# Tuning a minibinder against an HMA domain

Our target is an HMA domain-containing protein from Pseudomonadota: MSTQQHELQVKGMSCQHCVKGVTRAIQEQDPQAEVQVDLASGRVQARTALPREAVAKAIADEGYEVQA

Our starting design is a 93-residue minibinder: NHLSPEQQLRLQILQEQQDIVKIKERQIIGKAEFKARAKAYREDGSPEAKEELPILKKMYKQRRKNDKQFLKDAKADLKQLRAELAAVLAAQQ

This is the structural model for those sequences.
Amino acid sequence: MSTQQHELQVKGMSCQHCVKGVTRAIQEQDPQAEVQVDLASGRVQARTALPREAVAKAIADEGYEVQA
Amino acid sequence: NHLSPEQQLRLQILQEQQDIVKIKERQIIGKAEFKARAKAYREDGSPEAKEELPILKKMYKQRRKNDKQFLKDAKADLKQLRAELAAVLAAQQ
């Protein structure tokens, strides 16, 4: 499986500690994942070997709603 | 960047203060939103609403746990940054 670029719209992230939590949750499954979060828009961009569904589940398990 | 070590610490302190405020705001708004959504699902009573209510409760419970830890971490970070700033200021004397 090659690295993929995913973009997800996420509701409920409002602070830098939230960003760290989401980033850590994704990197626990793929330690080489590159995660960028735009707090103002709620956009999460992940470059990772994980499928999009796994990234979305990691974010949801942290208590945030993935909208798209 | 042209920021001195003191200026960098002062900005980091402001960022941590902002995070604390944002976390507290999310706790207030999140509780109100959860109560309203849970009430709506209970009153709906459809099979879909009955399936969604426990999912909502679990998500809110996890978010409460995370927010409590985030607040604790932010307050600890703020305390440490203030100690570092005090040390920098003392070294200037």

The target's site includes a loop from K11 to C15, the helical residues Q16, H17 and C18, and a stretch from D61 to E65. The binder meets it with two helices: positions 15 to 41 lie in the first, and 59 to 80 in the second.

Every structure and outcome here is a computer prediction, not a measurement. All mutations are in the binder, and we compare each variant with the working design, the best so far.

## R to M at position 26, Y to L at 41, A to V at 76

R26 grazes target G12, M13 and S14, while Y41 and A76 have no lasting partner. This variant is predicted to bind about as strongly. M26 settles against target S14 and binder R63 reaches target Y64, apparently to little effect. We keep the starting design.

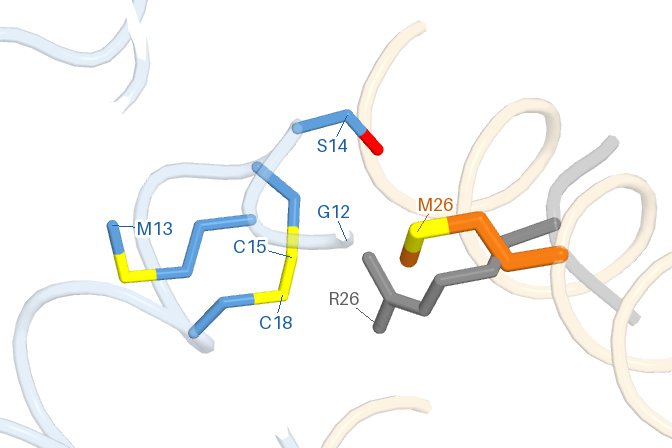
R to M at position 26 near target G12 to C15 and C18, with the old side chain gray, the new orange and the target blue. These views use one predicted model apiece and draw its polar contacts as dashes; the discussion ignores those that don't recur across predictions.

## K to M at position 22, E to P at 33, F to W at 70

K22 rests against target S14, E33 brushes target K11, and F70 lies against target H17 and C18. The computed verdict is detrimental. The binder can no longer be placed reliably, so we cannot read new contacts. Proline may disrupt the first helix, or tryptophan may be too bulky.

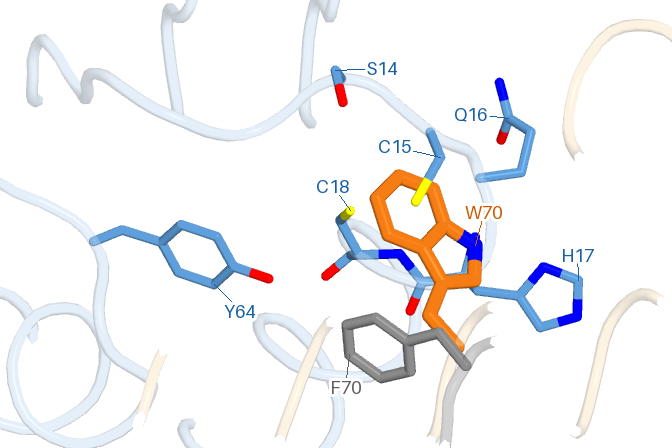
F to W at position 70, overlaid on the earlier pose, with target S14 to C18 and Y64.

## D to N at position 19, M to W at 59

D19 touches target C15 and hydrogen-bonds to the backbone of Q16 and H17, as well as to H17 itself. M59 covers target G63 and E65. In the prediction, this pair seems to hurt binding, and the pose becomes uncertain. Backbone NH groups at a helix's start welcome negative charge, which asparagine lacks, though the tryptophan could also be responsible.

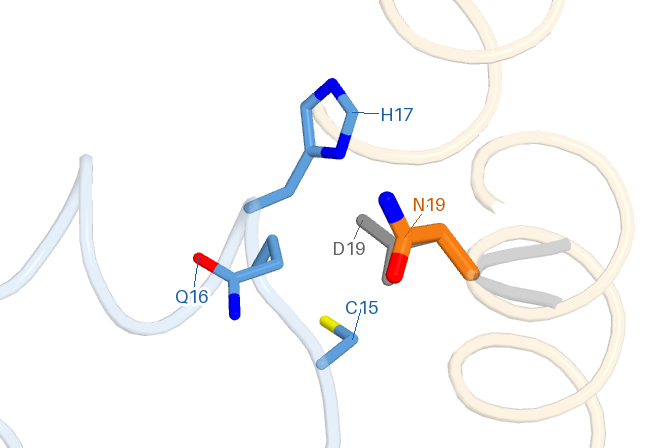
D to N at position 19, with target C15, Q16 and H17.

## Q to N at position 62, N to R at 66, F to W at 70

Q62 touches target E62, N66 hydrogen-bonds to its backbone, and F70 meets target H17 and C18. Predicted affinity is lower than the working design's, with no dependable pose. Two larger side chains on neighboring turns may crowd the interface.

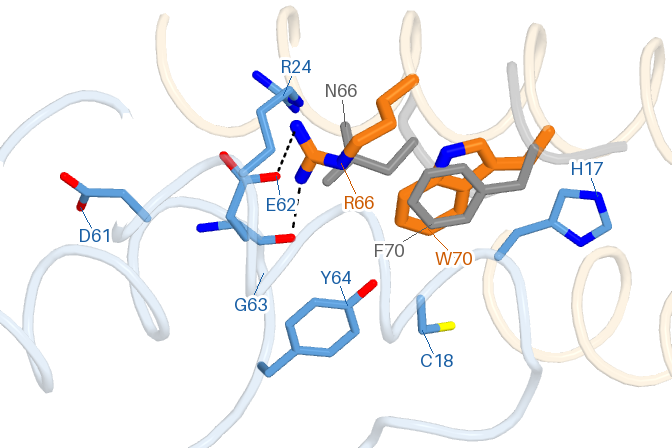
F to W at position 70 and N to R at 66, with target H17, C18, R24 and D61 to Y64.

## D to Q at position 19, R to S at 26, F to N at 70

D19 and F70 both contact target H17, and R26 skims the target's G12 loop. This variant is predicted to bind less strongly. Its placement is unresolved, perhaps because it gives up both a charged hydrogen-bond acceptor and an aromatic surface.

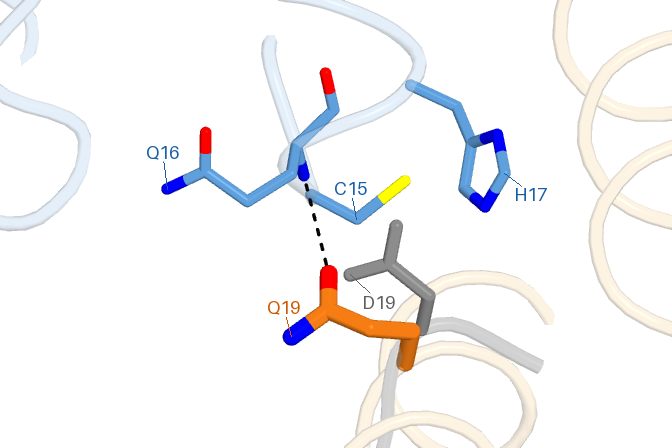
D to Q at position 19, with target C15, Q16 and H17.

## E to D at position 16, R to I at 37

E16 just reaches target H17, and R37 forms a salt bridge with target E65. The model judges the pair detrimental and finds no convincing pose. Isoleucine cannot form that bridge, which may explain the loss.

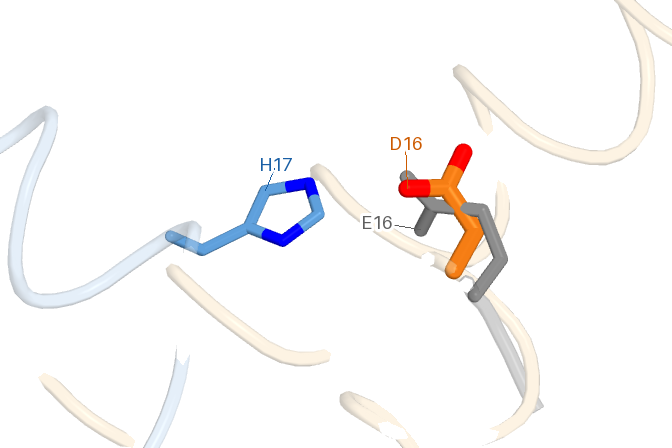
E to D at position 16, with target H17.

## K to Y at position 22, R to P at 37

K22 leans on target S14, and R37 pairs with target E65. These mutations look harmful to predicted binding, leaving the docking in doubt. Proline removes the charge and may bend the helix; tyrosine's share is unknown.

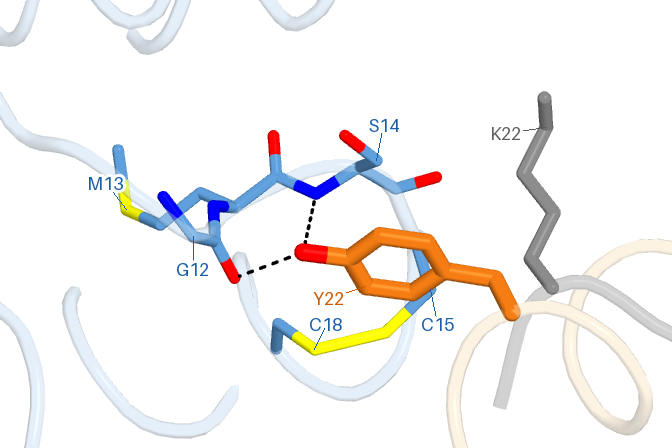
K to Y at position 22, with target G12 to C15 and C18.

## M to E at position 59, D to G at 73, D to S at 77

M59 lies over target G63 and E65. D73 grazes target H17, and D77 hydrogen-bonds to it. Expected affinity falls, and no reliable pose emerges. Plausibly, target E65 repels the new glutamate, or H17 misses its acidic neighbors.

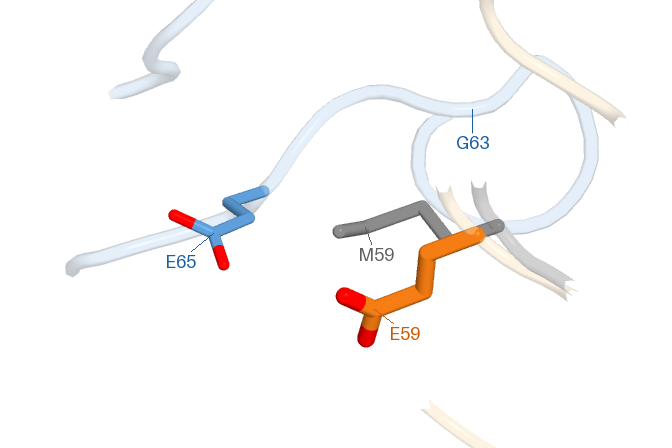
M to E at position 59, overlaid on the earlier pose, with target G63 and E65.

## D to S at position 19, A to Q at 74

D19 holds target C15 to H17, while A74 only brushes H17. This variant is expected to bind more weakly, and its pose is doubtful. Every replacement of D19 so far removes the charge and fares poorly, although none comes alone. We still have the starting design.

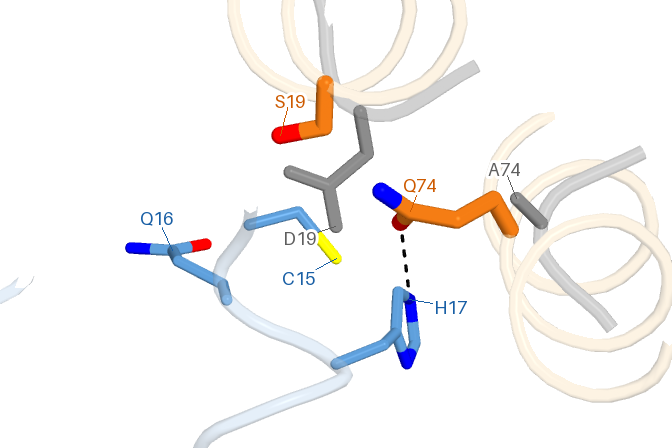
D to S at position 19 and A to Q at 74, with target C15, Q16 and H17.

## R to M at position 26, F to H at 70, Q to R at 80

R26 skims target G12 to S14, F70 meets target H17 and C18, and Q80 has no steady partner. The computed verdict is strongly beneficial, and this becomes our working design.

M26 now nestles against target S14, C15 and C18, a reasonable setting for a flexible, nonpolar side chain. H70 keeps phenylalanine's partners, and R80 stays free of the target. Binder Q62 gains target G63, and R63 gains target G12 and Y64. Methionine also appeared in our neutral first variant, so we cannot credit it alone.

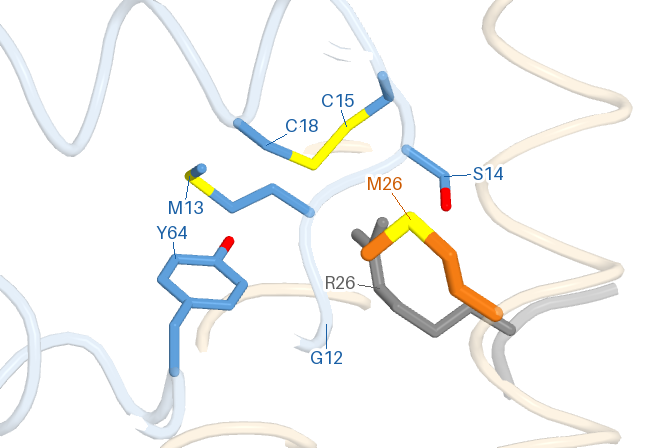
R to M at position 26, with target G12 to C15, C18 and Y64.

## E to D at position 16, E to K at 33, N to F at 66

E16 grazes target H17, E33 now forms a salt bridge with target K11, and N66 hydrogen-bonds to target E62. The trio seems to hurt predicted binding badly, with no trustworthy pose. Lysine would face a like charge, and phenylalanine cannot supply asparagine's hydrogen bonds.

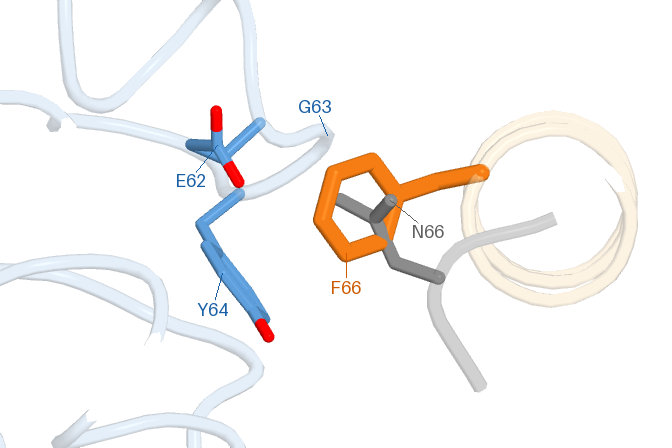
N to F at position 66, with target E62, G63 and Y64.

## R to Y at position 63

R63 lies against target G12, G63 and Y64. Predicted affinity is much lower. Tyrosine keeps those partners, but binder D19 loses its contact with target Q16 and its bond to the H17 backbone, and M26 loses target C15. Perhaps the rigid ring shifts this binder's seating.

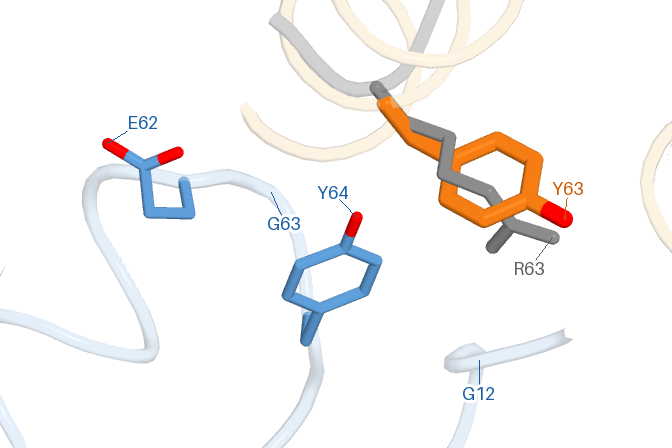
R to Y at position 63, with target G12 and E62 to Y64.

## N to T at position 66

N66 hydrogen-bonds to target E62, including its backbone. This variant is predicted to bind more strongly, and we carry it forward. T66 keeps the backbone bond and adds contact with target Y64, likely because threonine offers both a hydroxyl and a methyl group. Binder Q62 also reaches target D61, while R37 approaches the like-charged target K11.

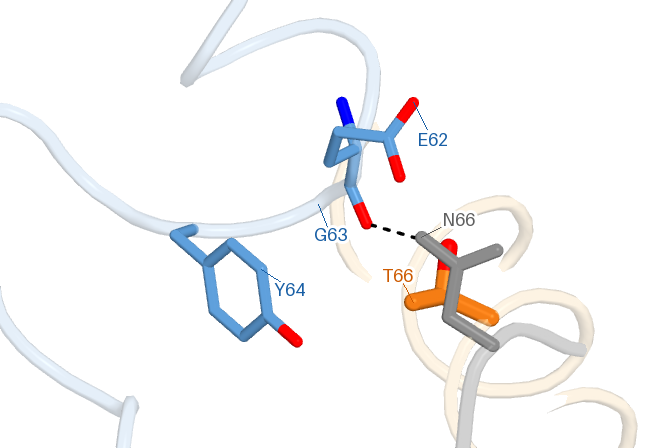
N to T at position 66, with target E62, G63 and Y64.

## M to K at position 59, T to R at 66

M59 covers target G63 and E65, and T66 links target E62 and Y64. The computed verdict is strongly detrimental. K59 finds no lasting partner, and R66 moves its backbone bond to target G63. Binder M26 loses target C15, and E33 loses target K11. Acidic neighbors, it seems, do not ensure that positive side chains fit.

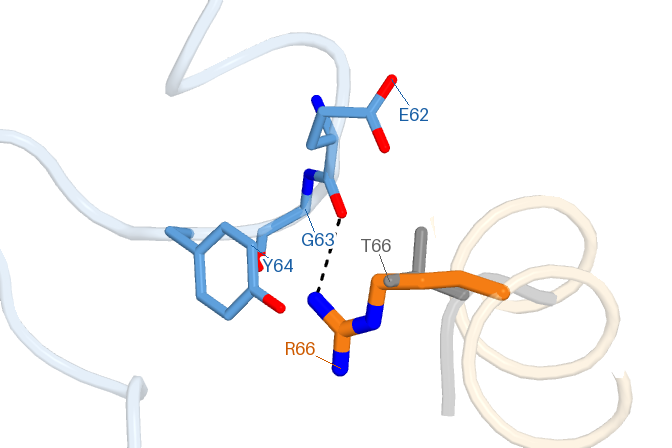
T to R at position 66, with target E62, G63 and Y64.

## M to Y at position 26, M to P at 59

M26 sits against target S14, C15 and C18, and M59 against target G63 and E65. The pair looks very damaging to predicted binding. Y26 touches target G12 and S14 but neither cysteine, and P59 hardly reaches target G63. Despite small gains at binder K22 and Q62, H70 loses a hydrogen bond that the working design makes to target Y64. Ring shape or helix distortion could be responsible.

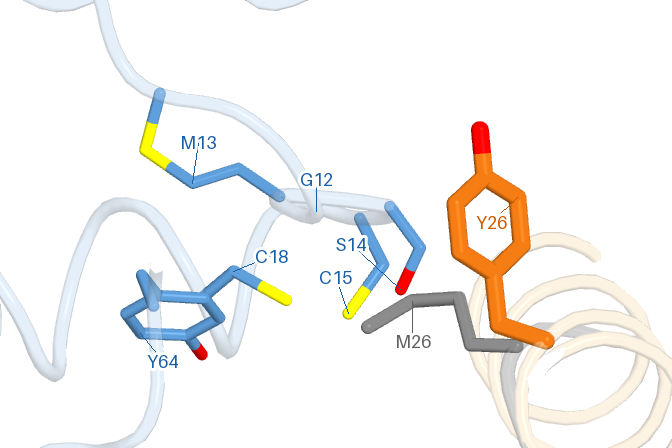
M to Y at position 26, with target G12 to C15, C18 and Y64.

## R to Y at position 63, D to L at 67

R63 touches target G12, G63 and Y64, and now hydrogen-bonds to the G12 backbone. D67 has no steady target contact. Predicted affinity is higher, and we adopt both mutations.

Y63 preserves arginine's contacts, while L67 stays off the target. Binder K22 gains target S14 and C15, and M26 gains target M13. Tyrosine alone fared badly earlier, so context appears to matter: L67, T66 or both may help seat the ring. The contacts do not tell us which.

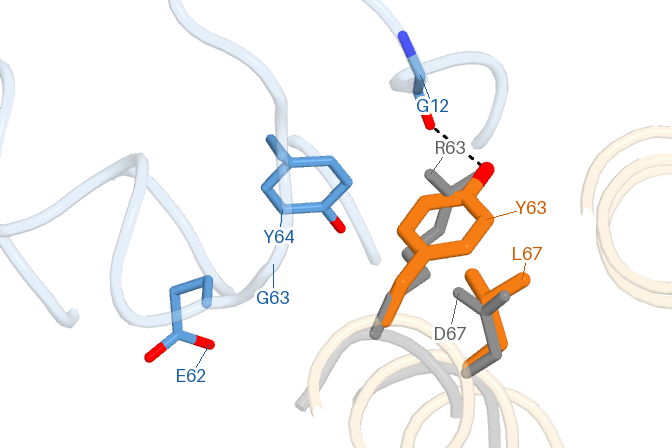
R to Y at position 63 and D to L at 67, with target G12 and E62 to Y64.

## T to N at position 66, H to F at 70

T66 bonds to the target's E62 backbone and touches Y64. H70 meets target H17 and C18 and hydrogen-bonds to Y64. This variant is expected to bind less strongly. N66 regains its extra bond to E62, but both positions let go of Y64, a likely cost. Binder K22 also loses target C15, and M26 loses target M13.

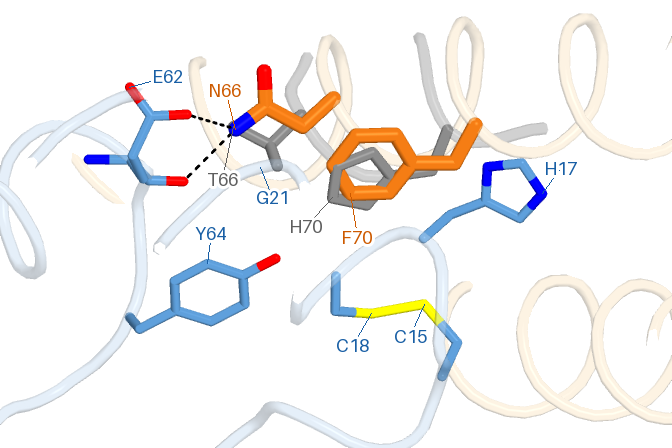
H to F at position 70 and T to N at 66, with target C15, H17, C18, G21, E62 and Y64.

## Q to N at position 62, H to M at 70

Q62 rests against target E62 and G63, and H70 spans target H17, C18 and Y64. The model's verdict is detrimental. N62 trades its contacts for a bond to the target's D61 backbone. M70 adds target C15 but loses the bond to Y64, which may matter more. Binder K22 slips from target S14, and M26 from target M13.

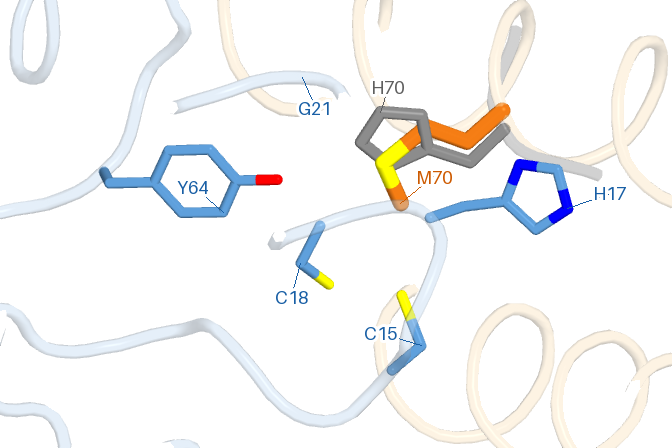
H to M at position 70, with target C15, H17, C18, G21 and Y64.

## What this target wants

The best design overall carries M26, Y63, T66, L67, H70 and R80: NHLSPEQQLRLQILQEQQDIVKIKEMQIIGKAEFKARAKAYREDGSPEAKEELPILKKMYKQYRKTLKQHLKDAKADLKRLRAELAAVLAAQQ

Its modelled interface is confident, and it is predicted to bind far better than the start.

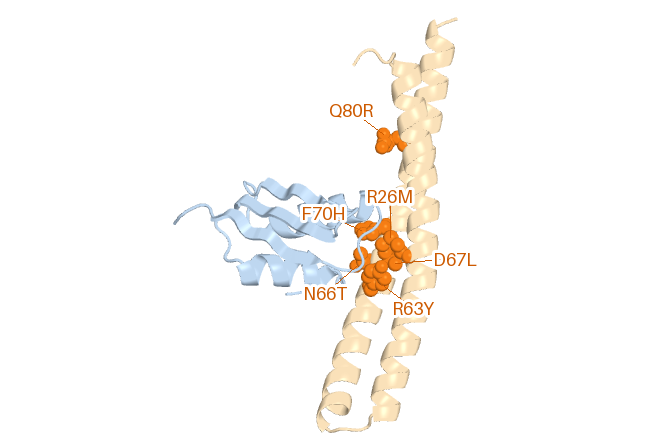
The final complex, with the target pale blue, the binder pale orange and the changed side chains as orange spheres.

Around the target's cysteines, the predictions favor aspartate at binder position 19 for the Q16 and H17 backbone, and flexible methionine at 26, supported by K22 and I23. They favor histidine at 70, which both touches target H17 and C18 and bonds to Y64, with D77 also holding H17.

Along target E62 to E65, they favor methionine at 59, glutamine at 62 and compact threonine at 66. Tyrosine at 63 is favored only alongside T66 and L67. Binder E33 and R37 supply opposite charges for target K11 and E65.

The predictions disfavor removing those charges or D19's, putting proline in the helices, placing charge at 59, and adding bulk at 66 or 70. Most of these mutations came in groups, so their individual costs remain inferences.